# Designing a minibinder against a coral Apple domain

The target was an Apple domain-containing protein from the coral Pocillopora, possibly just one domain of the full protein. Its binding site combined an exposed strand, a helix bearing hydrophobic and charged side chains, and the end of the chain.

Target sequence: MRDHRMTLHPVIILFMLVFIANPSDQSCGQSKSSEMHFVLKGHAYNSSQVADYPSCLMTCVRETNCVSCNFNFMTRICDLNSKTKATEPGSFKAQDYSVYTEMLK

The starting minibinder, 93 residues long: QNEDYKNTVRILSGGKLLYYDLKGDDKAIDKIPGLTDKQKELVKKAVKKIRKRIKENPDKKLYYLISLEDDKATIYEQGDKDDKDNKIKKFEV

Folding the sequences together gives this model.
């Protein structure tokens, strides 16, 4: 097991980094934090209703083109996005009842 | 990377999505920061169930996520999008 000096902060909230300065603690070292009350607008190549937030994440995980997703807790609409906040910061908007999540691809 | 899907589980805890290697030592679960001891125990039980499901379905491409909420864990299982039976299944731990 490798060095954990690149701290992975367990408290969730806004931003988590897997450490793993090095090679392949990929099994436990990588993470992405979700961003509550935000969506990436205008880049969903697919939108569908799913049962819950983890189901939206699973749908995104299995699709190569899905690099991030939006989930609305009220409508249960899951948007599969082809872009991220980093590449389209002007499309990143506040929205009640929603969560934005990027995938590690 | 295709083979990594059979050997990789996502763990969702508190809005954080972690990757876990199913080929890894279960003691690596003890090193996951931010989980309580009970949550670590639930993840170990979930991983055992996931390994059993994979062994029972050797010809299927299956994706897994473990969702942790407080002292409860739920396994999400999904087949490939091209599979006839590709609905998400949920199993309580």
């Amino acid at each position: 097991m490798r060095d954990h000096r690149m701290t992975l902060h367990p408290v969730i909230i806004l931003f988590m980094l897997v450490f793993i300065a090095n090679p392949s603690d990929q099994s436990c070292g990588q993470s992405k934090s979700s961003e509550m009350h935000f969506v990436l607008k205008g880049h969903a190549y697919n939108s569908s209703q799913v049962a819950d937030y983890p189901s939206c994440l699973m749908t995104c995980v299995r699709e190569t083109n899905c690099v991030s997703c939006n989930f609305n807790f009220m409508t249960r609409i899951c948007d599969l996005n082809s872009k991220t906040k980093a590449t389209e910061p002007g499309s990143f908007k506040a929205q009640d009842y929603s969560v934005y999540t990027e995938m590690l691809k | 990377q295709n083979e990594d899907y059979k050997n990789t589980v996502r763990i969702l805890s508190g809005g954080k999505l972690l990757y876990y290697d199913l080929k890894g030592d279960d003691k690596a679960i003890d090193k996951i920061p931010g989980l309580t001891d009970k949550q670590k125990e639930l993840v170990k039980k979930a991983v055992k169930k996931i390994r059993k499901r994979i062994k029972e379905n050797p010809d299927k491409k299956l994706y897994y996520l473990i969702s942790l909420e407080d002292d409860k864990a739920t396994i999400y299982e999904q087949g490939d999008k091209d599979d006839k039976d590709n609905k998400i299944k949920k199993f309580e731990v």

All structures and binding outcomes here were computational predictions, and none was measured in an experiment. In each round, a script made substitutions in the running best, and the variant was compared with it.

## Round 1: Y63->R

Y63->R scored far below the starting design. The binder's Y63, on its third strand, had packed against target R62, and the variant could not be placed on the target reliably. Trading an aromatic ring for a positive charge beside another arginine may have caused repulsion.

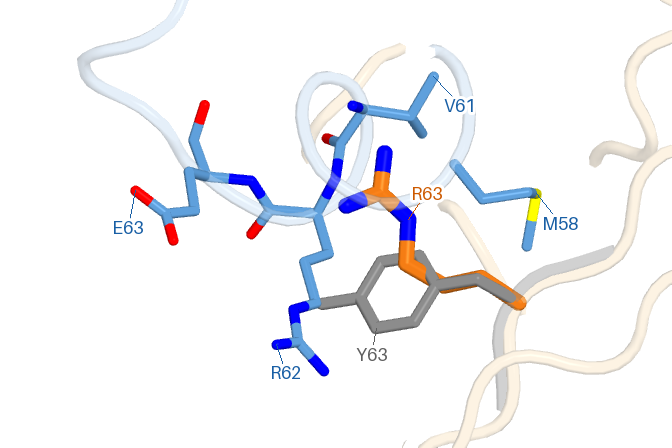
Y63->R overlaid on the earlier pose near target M58, V61, R62 and E63, with the old side chain gray, the new one orange and target residues blue. Here and below, any dashes link polar atoms that lie close in one sampled model; the discussion ignores those that don't recur across predictions.

## Round 2: G15->S

The calculation favored G15->S, which became the running best. Serine kept this binder loop's backbone hydrogen bonds to target S34, while binder Y19 gained packing against target Q30. Being less flexible than glycine, serine may have steadied the loop leading into the second strand.

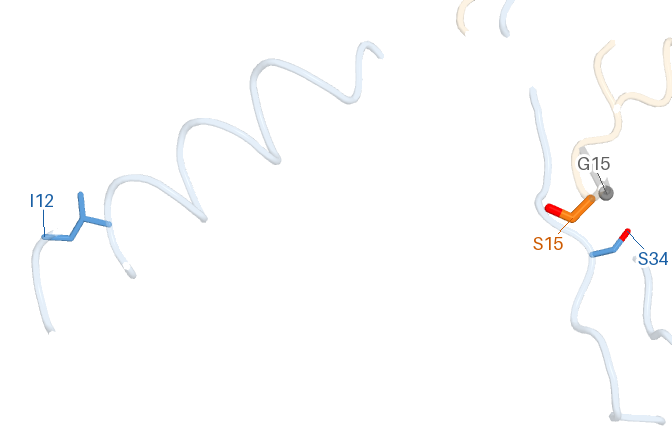
G15->S beside target I12 and S34.

## Round 3: R10->K

With R10->K, the modelled interaction got weaker. Both side chains packed against target V61 from the binder's first strand, and both were positive, so the contacts left the difference unexplained.

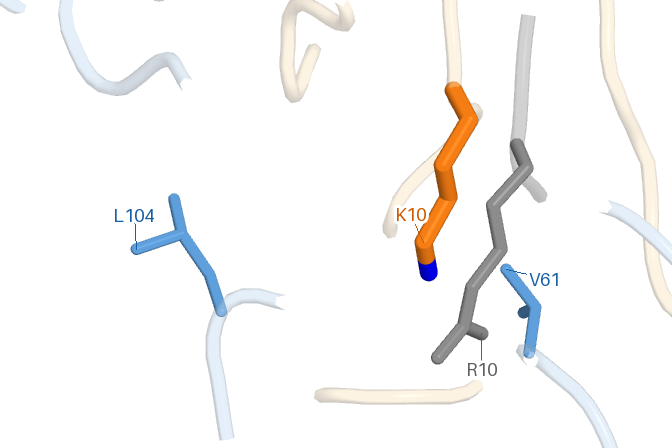
R10->K near target V61 and L104.

## Round 4: Q78->W

Q78->W was strongly disfavored by the calculation. The glutamine, on the binder's fourth strand, had rested against target R62, whereas the tryptophan variant found no dependable binding position. Its large, rigid rings may have crowded the target helix.

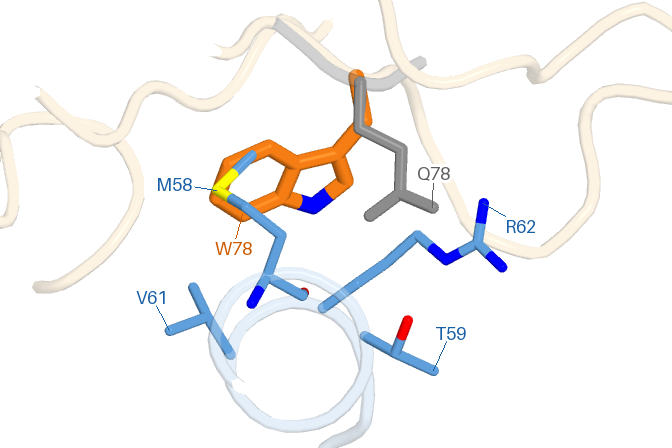
Q78->W overlaid on the earlier pose, with target M58, T59, V61 and R62.

## Round 5: Q78->F

Q78->F scored far below the running best. A smaller ring in place of the glutamine against target R62 again left the complex uncertain, suggesting that aromatic bulk fitted poorly here.

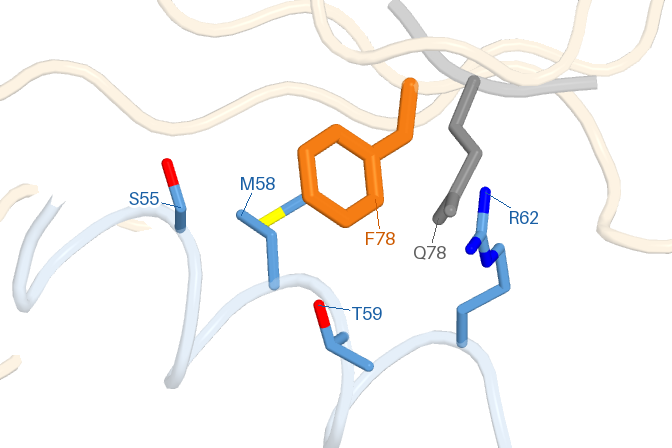
Q78->F with target S55, M58, T59 and R62.

## Round 6: Y63->H

The calculation disfavored Y63->H. Histidine still packed against target R62, and binder D21 came to touch target S27, but the backbone of binder G79 lost its hydrogen bond to target R62. Tyrosine's larger ring probably supported that arginine better.

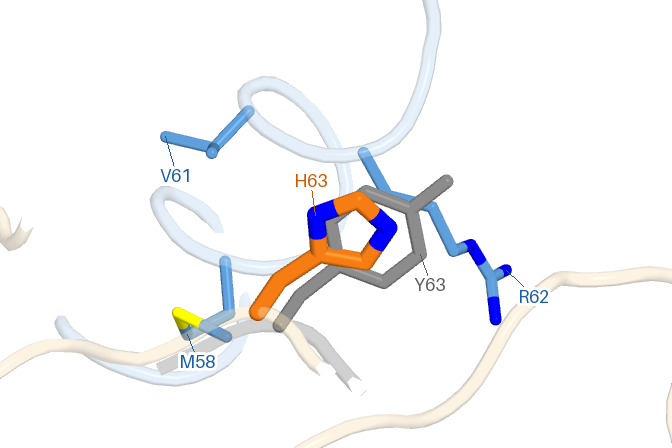
Y63->H beside target M58, V61 and R62.

## Round 7: D21->N

D21->N strengthened the modelled interaction and was carried forward. Neither residue, on the binder's second strand, touched the target consistently in this comparison. Removing a negative charge may have helped, but the contacts offered no explanation.

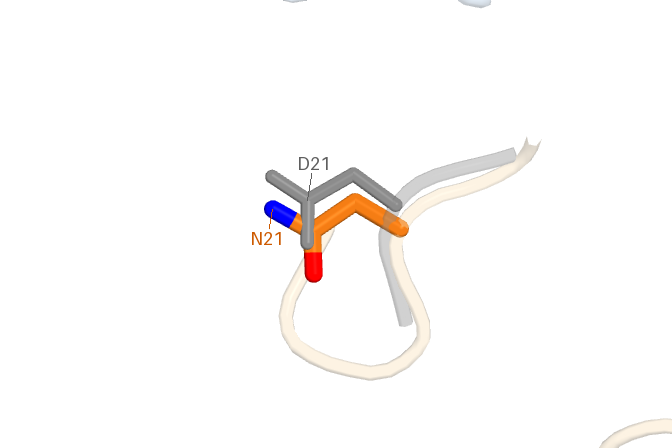
D21->N, with no target residue close enough to draw.

## Round 8: R10->D

For R10->D, the modelled interaction became much weaker. Arginine had packed against target V61, and with aspartate no trustworthy complex emerged. Since lysine had also fallen short, arginine's length and flat tip probably mattered beyond its charge.

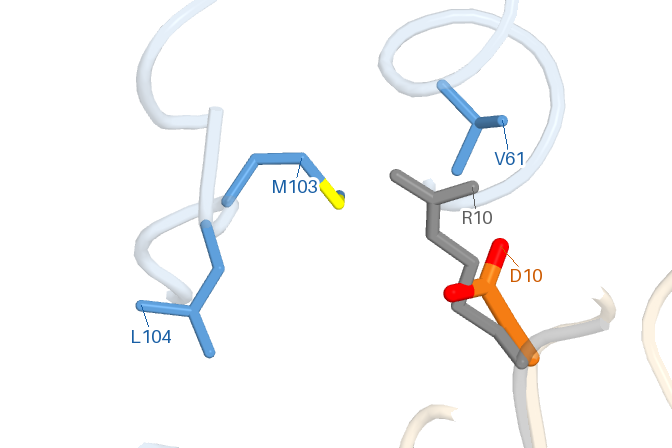
R10->D overlaid on the earlier pose, near target V61, M103 and L104.

## Round 9: Y19->H and I32->V

Together, Y19->H and I32->V scored below the running best. On the binder's second strand, Y19 had paired its backbone with target Q30, packed against target Q30 and L104, and hydrogen-bonded to the latter's backbone. Histidine retained only the packing on L104. In a binder loop, V32 touched target C28 as isoleucine had. The lost contacts pointed toward position 19, although neither substitution was tested alone.

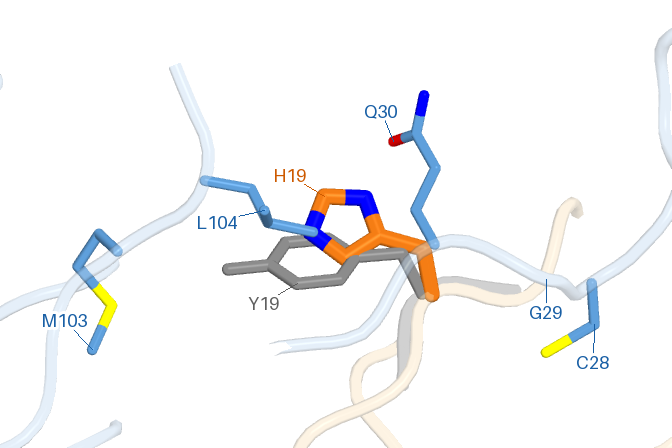
Y19->H with target C28, G29, Q30, M103 and L104.

## Round 10: Y19->E and Y20->A

The pair Y19->E and Y20->A was disfavored by the calculation. Glutamate kept none of binder Y19's contacts with target Q30 and L104, alanine lost binder Y20's faint touch on target C28, and the binder settled in a different position. Removing neighboring aromatic rings may have loosened this strand, but their separate effects were unknown.

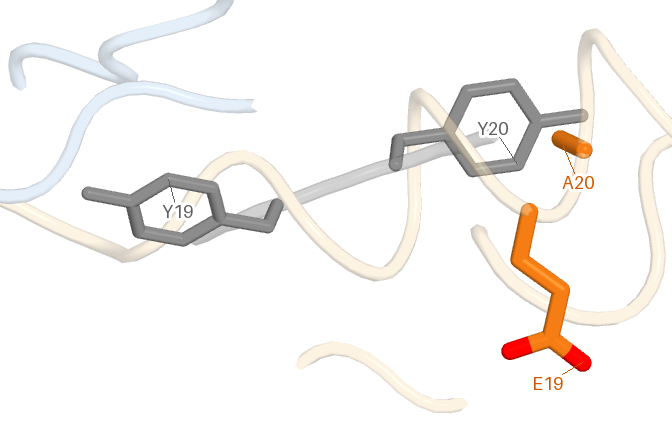
Y19->E and Y20->A, with the old binder overlaid on the new pose and no target residue close enough to draw.

## Round 11: L17->M

L17->M weakened the modelled interaction. Like leucine, methionine on the binder's second strand paired its backbone with target K32 and packed against target M103, but binder I32 lost contact with target C28. Branched leucine may have seated the strand more firmly than flexible methionine.

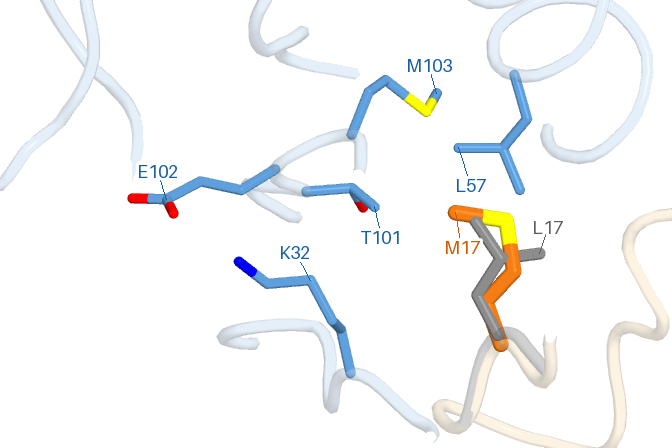
L17->M among target K32, L57, T101, E102 and M103.

## Round 12: Q78->Y

Q78->Y scored below the running best. Where glutamine had touched target R62, tyrosine packed against target M58, T59 and R62 and hydrogen-bonded to the arginine, as did binder N86. However, binder Y76 lost its packing on target M58. The hydroxyl may have partly offset the cost of a ring, making this setback milder than those with phenylalanine and tryptophan.

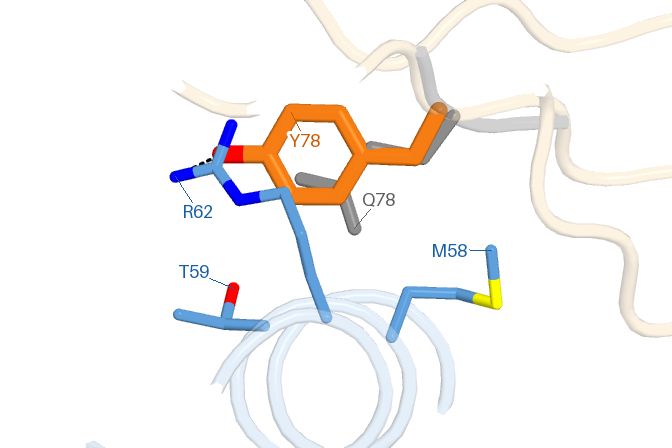
Q78->Y against target M58, T59 and R62.

## Round 13: L18->R

L18->R was favored by the calculation and became the running best. Leucine, on the binder's second strand, had only brushed target C28, Q30 and S31. Arginine packed against S31, and binder K16 gained a hydrogen bond to target S33. A long side chain with a polar tip plausibly suited this polar stretch better.

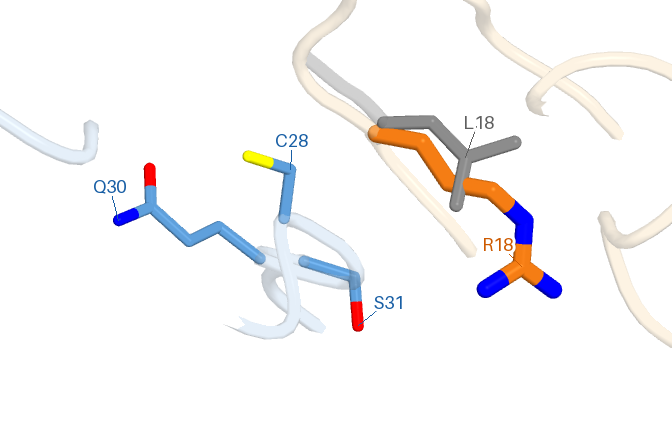
L18->R beside target C28, Q30 and S31.

## Round 14: G24->E and Y63->R

Combining G24->E with Y63->R made the modelled interaction much weaker. Binder G24 lay in a loop without lasting target contact, while binder Y63 had packed against target V61 and R62. The variant had no reliable placement, and this round alone could not divide the loss between the substitutions.

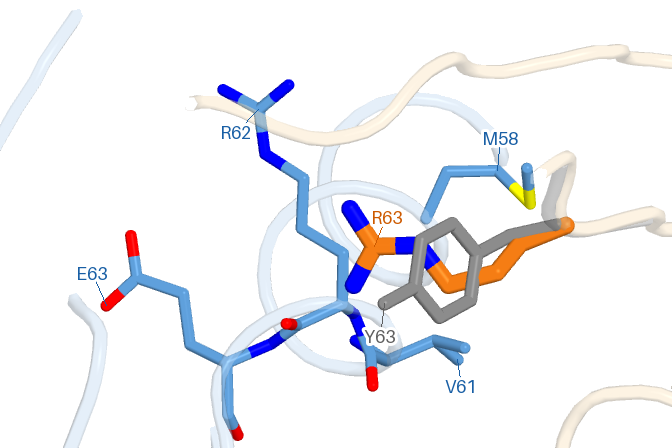
Y63->R overlaid on the earlier pose, beside target M58, V61, R62 and E63.

## Round 15: R18->E and K90->I

R18->E with K90->I scored far below the running best. Glutamate still packed against target S31, and binder N21 gained contact with target S27, but binder K16 lost its hydrogen bond to target S33. On the binder's fifth strand, isoleucine gave up lysine's salt bridge with target D52 and made no lasting contact. Either the charge reversal or the broken bridge could have contributed.

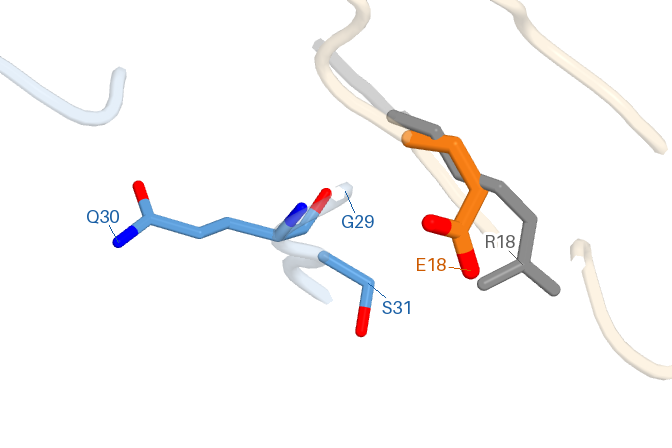
R18->E near target G29, Q30 and S31.

## Round 16: Y63->R

Applied alone to the running best, Y63->R was disfavored by the calculation. Arginine kept tyrosine's packing on target R62 but not on V61. Binder Y76 lost contact with target M58, and binder G79 lost its hydrogen bond to target R62. New contacts, from binder R10 to the backbone of target L104 and from binder K16 to target S31, did not compensate. The smaller drop suggested that G24->E had added to the loss in round 14.

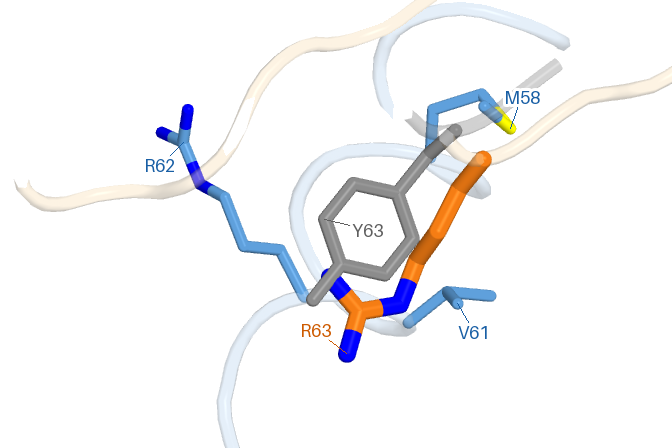
Y63->R with target M58, V61 and R62.

## Round 17: S13->K and Q78->V

With S13->K and Q78->V, the modelled interaction got stronger, and both were kept. Position 13, on the binder's first strand, had no consistent target contact before or after. Valine packed against target M58 and R62, as glutamine had in the running best.

Elsewhere, binder Y5, Y19 and K81 gained packing on target K105, Q30 and E63, respectively. Binder S67 and Y76 lost their respective contacts with target P54 and M58, and binder G79 lost its hydrogen bond to target R62. Compact, strand-favoring valine may have fitted well, but neither substitution could be credited alone.

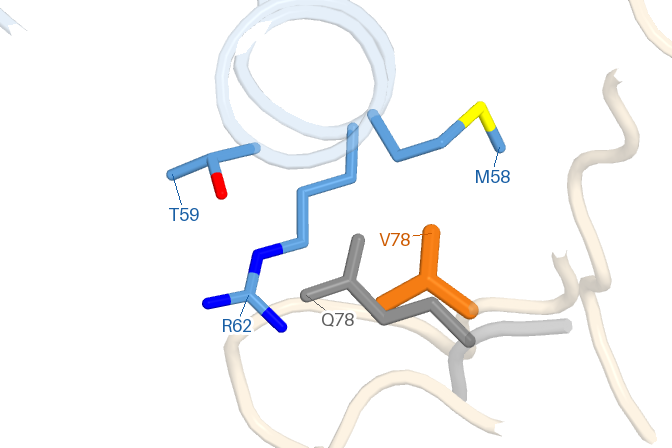
Q78->V against target M58, T59 and R62.

## What the predictions favored

The best design carried S13->K, G15->S, L18->R, D21->N and Q78->V. It scored far above the start, with a confidently predicted interface.

Final sequence: QNEDYKNTVRILKGSKLRYYNLKGDDKAIDKIPGLTDKQKELVKKAVKKIRKRIKENPDKKLYYLISLEDDKATIYEVGDKDDKDNKIKKFEV

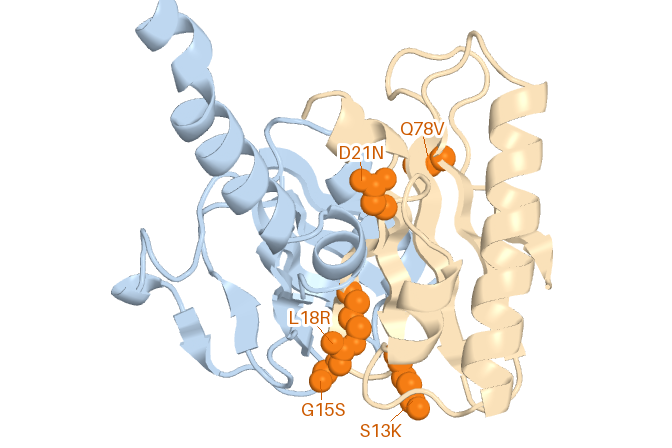
The final complex, with the target pale blue, the binder pale orange and side chains differing from the start shown as orange spheres.

Along one side of the interface, binder S15, L17, Y19 and N21 paired their backbones with target S34, K32, Q30 and S27. Here the predictions favored serine at binder position 15, leucine at 17 against target M103, arginine at 18 and neutral asparagine at 21. Designs retaining binder Y19, which reached target L104, also fared better.

Against the target helix, binder L12 and L65 supplied hydrophobic packing on target L57 and its neighbors, while binder Y76 and K90 engaged target D52, though none was varied alone. The predictions favored arginine at binder position 10 against target V61, tyrosine at 63 against target V61 and R62, and a non-aromatic side chain at 78, either glutamine or, alongside binder K13, valine. They argued against lysine or aspartate at binder position 10, methionine at 17, arginine or histidine at 63, and aromatic rings at 78, even one that added contacts.